# Side-chain replacements in a nanobody against a Bacteroidales head-tail connector protein

A threonine flanked by two helical phenylalanines marked the nanobody's site on the target, a head-tail connector protein from Bacteroidales. All structures and outcomes here came from computational prediction, and none was measured in an assay.

Target sequence: MAAYTNLGQFQKHLEIDYLETGDEAYLQLLLDASESRIEKEINQPFTEFVDADGKLDPSLVAAILIFGGTLYANREAVAYADVKPVPFTLKFLIQPYIKYT

Starting nanobody: EVQLVESGGGLVQTGGSLRLSCTASGSISSFASIGWYRQVPGTQYELVAGITSLGIIKYEDSVKGRFTISRDNAKNTLYLQMNSLKPEDTGMYYCAGDLKRSTDDSWGQGTQVTVSS

The two are predicted to dock like this:
């Protein structure tokens, strides 16, 4: 389950006015996949970037929503999130948070 | 689907100013994020400035305080106001971004900025 983003944020991002029940489940799976992928990209846990209220840094939230949108546009299986390259234009939101080892 | 076209590049002296424009063929509000990138041939692309639909603005450290990114949704145009230009700002400047519902990012063709000493 997505821990730092929610379906309402994602629905607003995608500009979807109405969701049928099956659509909600699918969007939730995409959001979960995107959250997992962005965390892998930065190579450290999101817990490093949450504030005192438990809210994730807005740049990382934006990256999750935008990448989720690219998955939505593709309309393929959630597993695609693991192999799809993160677009270069998205990297400005995550680059400062990447841990290089 | 949406095309981006840059303009406003040119040759200027050190300390000069330029304003780059990027016009979208569709609605610029369709971009979840959009920004300016630059490249000297043979190098990696470098973010210059980016803005998201949620209002997040990021600048590369070397341009912060000198460059300003802005967006005019009514004119479908993204701007980069470049002040106090330096020779190291020379490069090809690209407008690029991610649509809210696109599988890949979108890139313009670029506009050359040359800053002479």
């Amino acid at each position: 389950m997505a821990a730092y983003t929610n379906l309402g944020q994602f629905q607003k991002h995608l500009e979807i006015d109405y969701l049928e029940t099956g659509d909600e489940a699918y969007l939730q799976l995409l959001l979960d996949a995107s959250e997992s992928r962005i965390e892998k990209e930065i190579n450290q846990p999101f817990t490093e970037f949450v504030d005192a209220d438990g809210k994730l840094d807005p740049s990382l939230v934006a990256a999750i929503l935008i990448f989720g949108g690219t998955l939505y546009a593709n309309r393929e299986a959630v597993a695609y999130a693991d192999v799809k390259p993160v677009p270069f234009t998205l990297k400005f939101l995550i680059q400062p948070y990447i841990k290089y080892t | 689907e949406v095309q981006l076209v840059e303009s406003g590049g040119g040759l200027v002296q050190t300390g000069g100013s330029l304003r780059l424009s990027c016009t979208a063929s569709g609605s610029i509000s369709s971009f979840a994020s959009i920004g300016w990138y630059r490249q000297v041939p043979g190098t990696q692309y470098e973010l210059v400035a980016g803005i998201t639909s949620l209002g997040i603005i990021k600048y590369e450290d070397s341009v912060k305080g000198r460059f300003t990114i802005s967006r005019d949704n009514a004119k479908n145009t993204l701007y980069l106001q470049m002040n106090s230009l330096k020779p190291e700002d020379t490069g090809m400047y690209y407008c690029a971004g991610d649509l809210k519902r696109s599988t890949d990012d979108s890139w313009g063709q670029g506009t050359q900025v040359t800053v002479s000493s």

Residues are numbered sequentially along each chain, without an antibody numbering scheme. In the starting model, the binder's framework lay against target F88, T89 and F92, CDR1 touched I66 and F92, and CDR2 reached P58, A62 and L93. CDR3 ran from the target's H13 and E15 to K84 and T89. Each mutant was built on and compared with the reference, the best design up to that point.

## S33->T

S33->T rendered the binder more potent in the prediction. In CDR1, S33 had touched only target F92. Threonine kept that contact, added packing on I66 and hydrogen-bonded to the T89 backbone. Its extra methyl group probably filled space between hydrophobic residues while preserving a hydroxyl. This mutant became the reference.

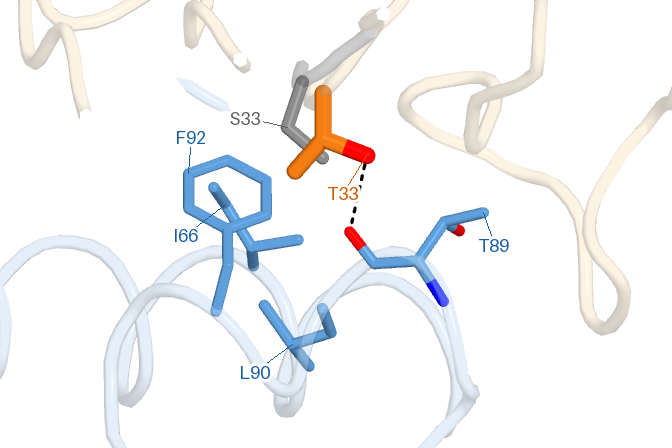
S33->T beside target I66, T89 and F92, with the old side chain gray, the new one orange and target residues blue. Dashes in these pictures mark polar contacts in a single prediction; the text goes by what most predictions agree on, which may be fewer bonds.

## I56->K

The I56->K mutant was predicted to be a far worse binder than the reference. In CDR2, I56 had rested on target P58 and L93, whereas the lysine mutant yielded no reliable complex. A positive charge may have been poorly suited to this nonpolar patch.

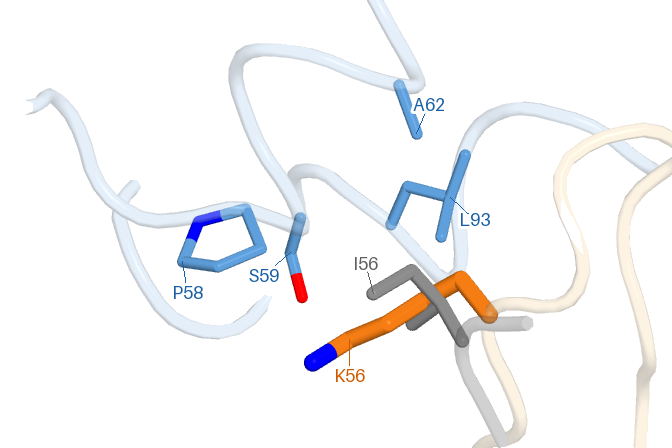
I56->K with target P58, S59, A62 and L93.

## D105->L

After D105->L, modelled binding moved sharply downward. The CDR3 aspartate had lain against target T89, and with leucine the binder could not be placed with confidence. That contact alone did not explain so large a loss, although leucine did remove both the charge and the side chain's capacity for hydrogen bonding.

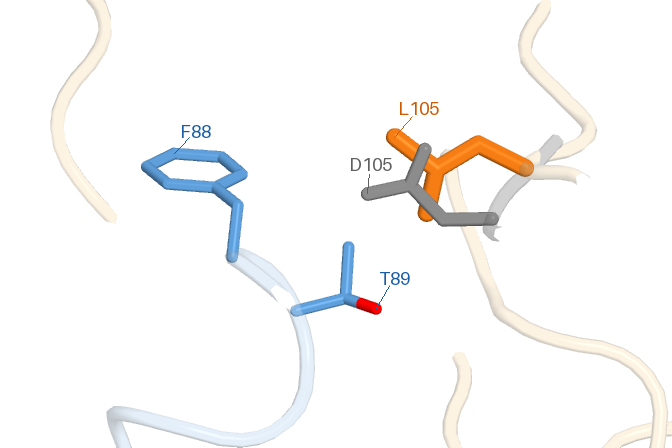
D105->L near target F88 and T89.

## I56->D and R101->P

Predicted affinity with I56->D and R101->P was severely compromised, and no dependable binding mode emerged. Aspartate put a charge where I56 had met target P58 and L93. Proline constrained CDR3 where R101 had hydrogen-bonded to the target's L14 backbone. Either replacement could have been responsible.

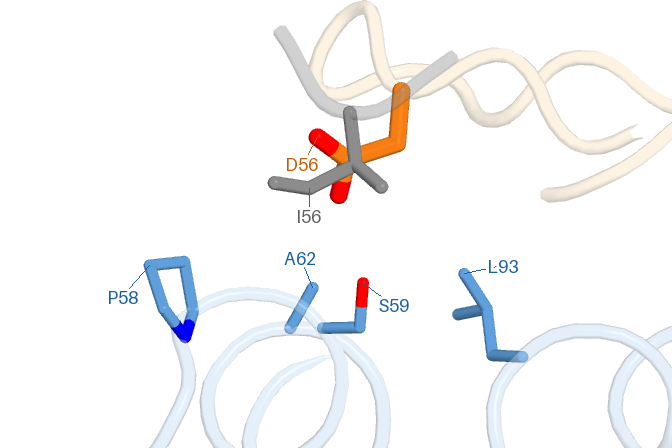
I56->D with target P58, S59, A62 and L93.

## I56->V and K58->T

The computed verdict on I56->V with K58->T was greatly reduced binding. Binder I56 had covered target P58 and L93, while K58 had hydrogen-bonded to S59 and lain against F92. The mutant's position on the target was uncertain. Shortening both side chains may have withdrawn CDR2 from this surface, but their effects were not separated.

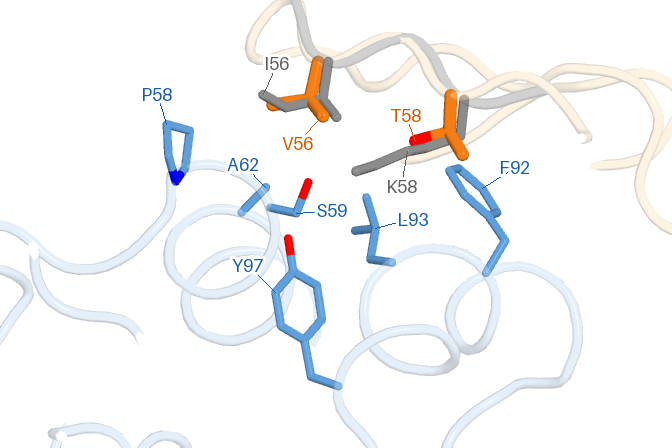
I56->V and K58->T facing target P58, S59, F92 and L93.

## L54->F and T103->A

Together, L54->F and T103->A made the binder more potent in the model. In CDR2, L54 had touched only target A62, whereas phenylalanine also reached H13, L65 and I66. In CDR3, alanine gave up threonine's packing on target N74 but kept the backbone hydrogen bond to K84.

The broader aromatic contact was a plausible source of the gain, though neither replacement was tested alone. Both were carried into the new reference.

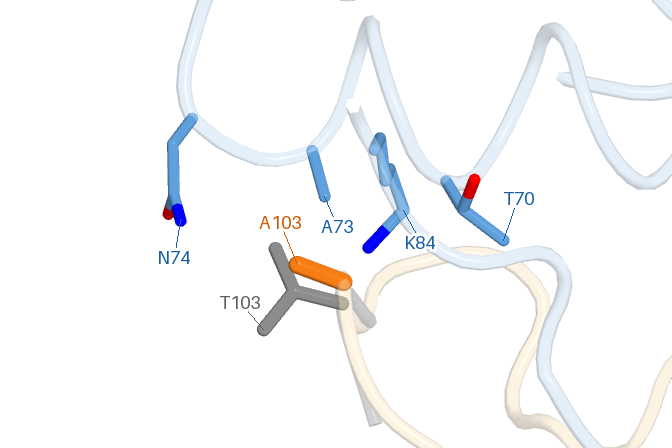
T103->A beside target A73, N74 and K84.

## G97->S and A103->P

The mutant carrying G97->S and A103->P was expected to bind far worse than the reference, and gave no credible complex. Binder G97 had only grazed target T89, and A103 had formed the backbone bond to K84. Serine adds bulk, while proline removes a backbone NH and restricts the chain, so either might have distorted CDR3.

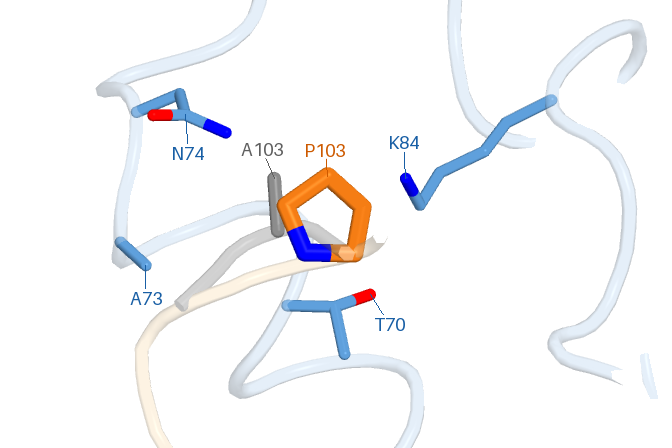
A103->P beside target A73, N74 and K84.

## G50->S

Modelled binding fell steeply after G50->S. This CDR2 glycine had made only marginal contact with target F92, and the serine mutant could not be docked reliably. The absence of a side chain may have left room for the target's ring or allowed a backbone shape that CDR2 needed.

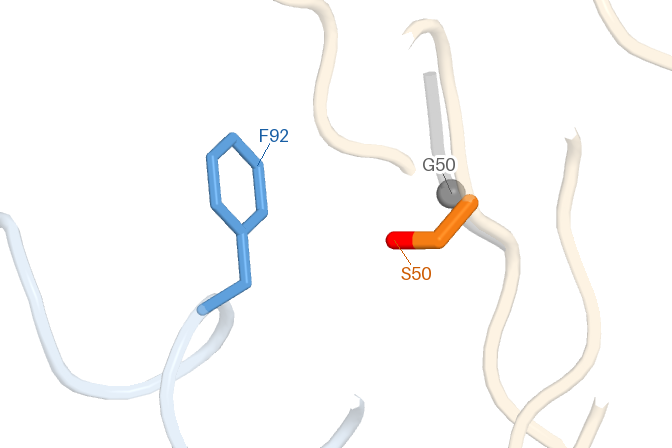
G50->S next to target F92.

## D98->L

Predicted affinity was greatly improved by D98->L. The CDR3 aspartate had hydrogen-bonded to target T89, whereas leucine packed on T70 and P87. Binder T33 and D105 gained hydrogen bonds to T89, while Y37 lost its bond to that residue's backbone and W107 lost its packing on it.

Burying a carboxylate is costly, so a hydrophobic side chain probably suited this position better, with neighbors supplying the polar partners for T89. This mutant became the reference.

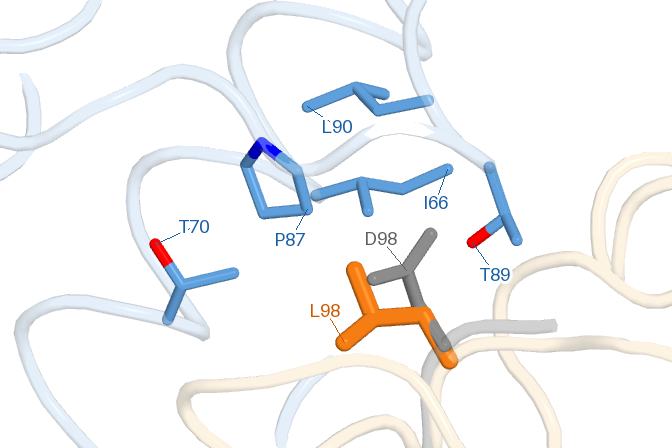
D98->L among target T70, P87 and T89.

## I51->F and L98->I

The computed verdict on I51->F with L98->I was essentially unchanged binding. Binder residue 51 in CDR2 only brushed target F92, before and after. Isoleucine at 98 kept the contact with target P87 but lost T70. The pair appeared to be tolerated, perhaps because position 98 stayed bulky and hydrophobic, but it was not adopted.

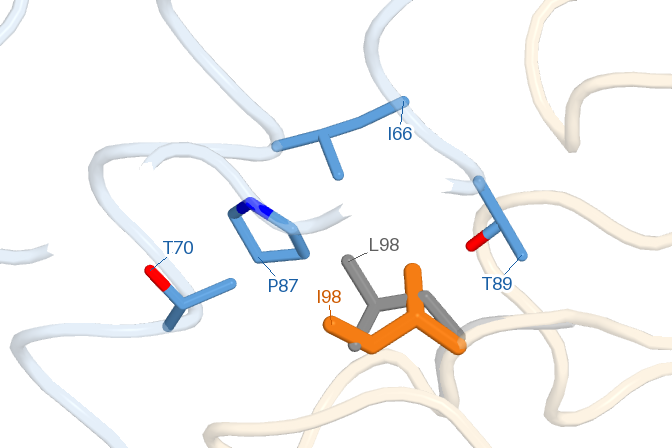
L98->I among target T70, P87 and T89.

## A32->I

A32->I rendered the binder far less potent in the prediction. In CDR1, alanine had touched target I66, and isoleucine reached H13 as well. However, binder F54 lost H13 and L65, and L98 lost P87. The larger side chain apparently crowded out better packing, which a new salt bridge from binder R101 to target E15 did not offset.

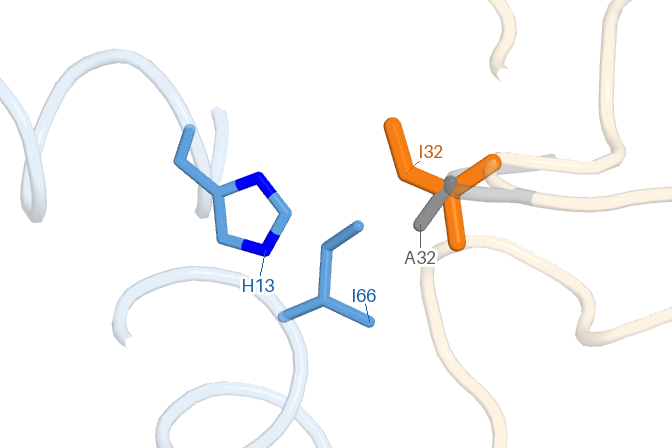
A32->I against target H13 and I66.

## D105->R

The D105->R mutant was modelled as a far worse binder than the reference, with no trustworthy placement on the target. By this stage, D105 packed on target P87 and T89 and hydrogen-bonded to the F88 and T89 backbone and the T89 side chain. Arginine, long and positively charged, was probably unable to replace a compact hydrogen-bond acceptor.

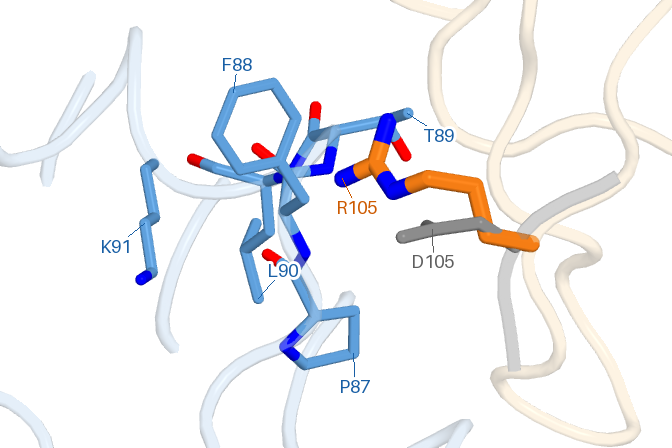
D105->R, laid onto the earlier design's pose, near target P87, F88, T89 and K91.

## I56->Q

After I56->Q, computed binding moved neither up nor down to any clear degree. Glutamine kept the contact with target L93 and exchanged P58 for S59. Binder position 56 therefore did not strictly require a hydrophobic residue, and the earlier lysine may have failed through its charge. The reference kept isoleucine.

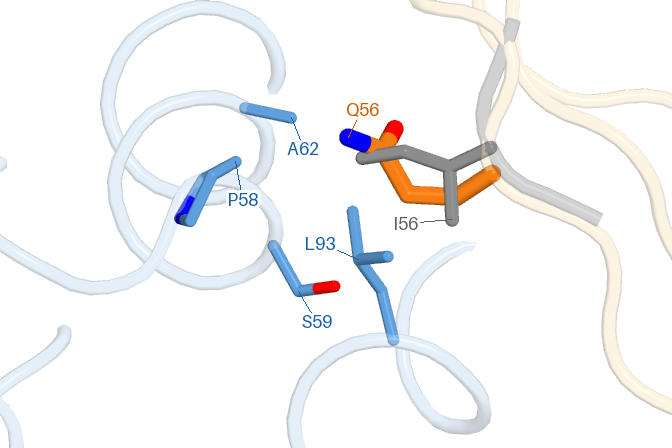
I56->Q with target P58, S59 and L93.

## A103->S

Predicted affinity was practically unaltered by A103->S. Serine retained the backbone hydrogen bond to target K84 and added a side-chain bond to the same residue. The extra bond may have offered little advantage over bonding to water. Alanine stayed in the reference.

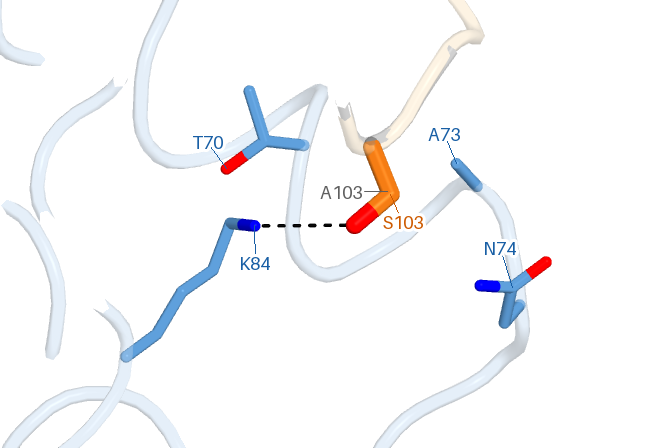
A103->S beside target N74 and K84.

## D105->H

The modelled verdict on D105->H was much reduced binding. Histidine reproduced the aspartate's hydrogen bonds and packing, and also touched target F88. Elsewhere in CDR3, however, L98 lost target T70, A103 lost its backbone bond to K84, and D104 lost a salt bridge to K84.

Together with the leucine and arginine results, this suggested that the small, acidic D105 helped to seat the whole loop.

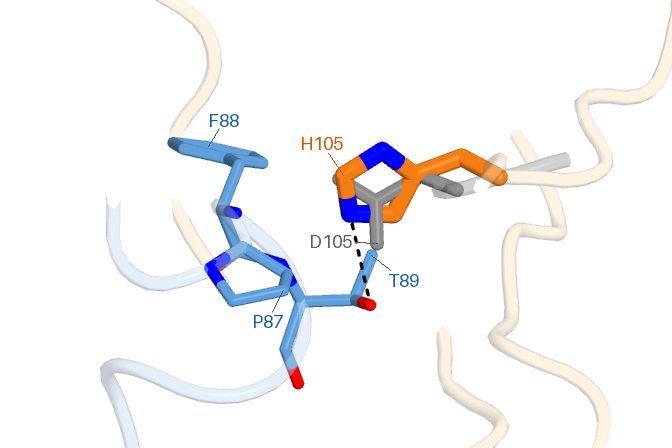
D105->H against target P87, F88 and T89.

## K100->N

K100->N left the binder less potent in the model. The CDR3 lysine had packed on target H13 and E15 and formed a salt bridge with E15. Asparagine still touched H13 but offered E15 only a neutral hydrogen bond, so the loss probably reflected the missing charge and shorter reach. Lysine was retained.

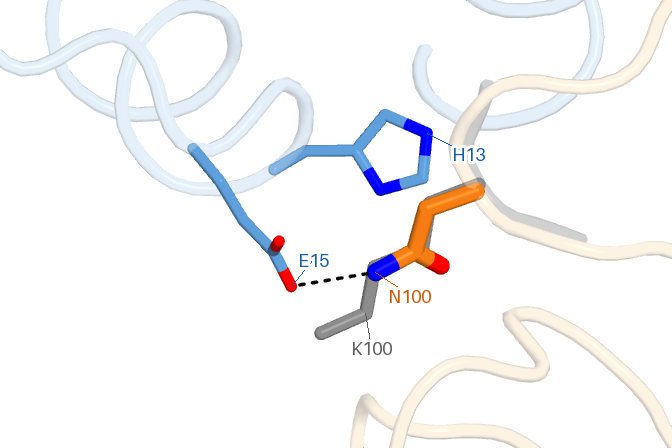
K100->N facing target H13 and E15.

## L98->A

The L98->A mutant was predicted to be a worse binder than the reference. Alanine lost leucine's packing on target T70 and P87 and made only faint contact with T89 and L90. Binder I56 also lost target L93, and the D104 salt bridge to K84 disappeared. Position 98 evidently benefited from nonpolar bulk as well as the absence of charge.

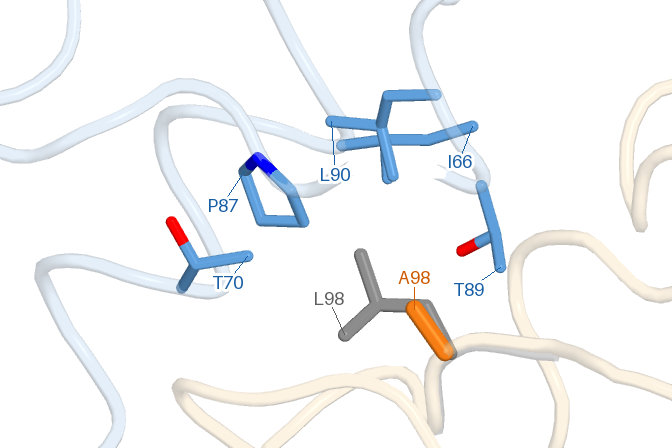
L98->A among target T70, P87, T89 and L90.

## T33->Y

Computed binding moved downward after T33->Y. Threonine had hydrogen-bonded to the backbone and side chain of target T89 and packed on F92, whereas tyrosine only rested on T89. Binder Y37 shifted from target F88 to F92, T52 lost F92, and I56 lost L93. The ring was probably too large for a space that suited threonine, and it was not kept.

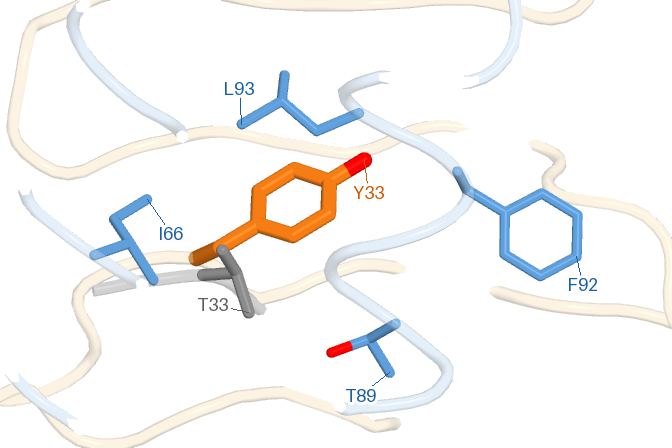
T33->Y beside target I66, T89, F92 and L93.

## The best design

The best design was the reference established by D98->L, carrying S33->T, L54->F, D98->L and T103->A. It was predicted to bind far better than the starting nanobody, and its interface was modelled with confidence.

Final sequence: EVQLVESGGGLVQTGGSLRLSCTASGSISSFATIGWYRQVPGTQYELVAGITSFGIIKYEDSVKGRFTISRDNAKNTLYLQMNSLKPEDTGMYYCAGLLKRSADDSWGQGTQVTVSS

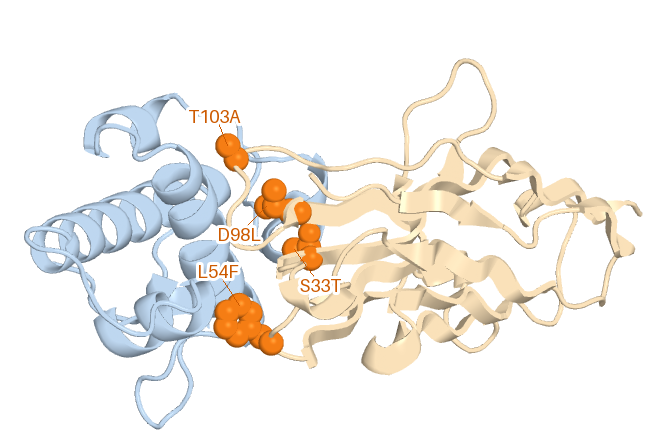
The final complex, with the target pale blue, the binder pale orange and side chains that differ from the start shown as orange spheres.

## What the predictions favored at this site

The predictions favored close nonpolar packing around a hydrogen-bonded target T89. Binder position 98 did best with a bulky aliphatic side chain against T70 and P87. Position 33 suited threonine, which both bonded to T89 and touched F92. Position 105 favored aspartate over every alternative tried, even one that kept its local contacts.

Phenylalanine at binder position 54 covered target H13, A62, L65 and I66, although its benefit was seen only alongside T103->A. A positive charge at 100 suited target E15. Position 56 accepted isoleucine or glutamine, and 103 accepted alanine or serine with the backbone bond to K84 intact. Framework residues Y37, Y45, L47 and W107 packed around target F88 and F92 but were never varied.

The predictions disfavored added bulk at binder A32 and G50, tyrosine at 33, lysine at 56, and aspartate or alanine at 98. Prolines in CDR3 and shorter side chains at 56 and 58 also warranted caution, though these were tested only in double mutants. Overall, a new contact was not enough in itself, and the favored side chains filled available space without displacing neighbors that already fitted.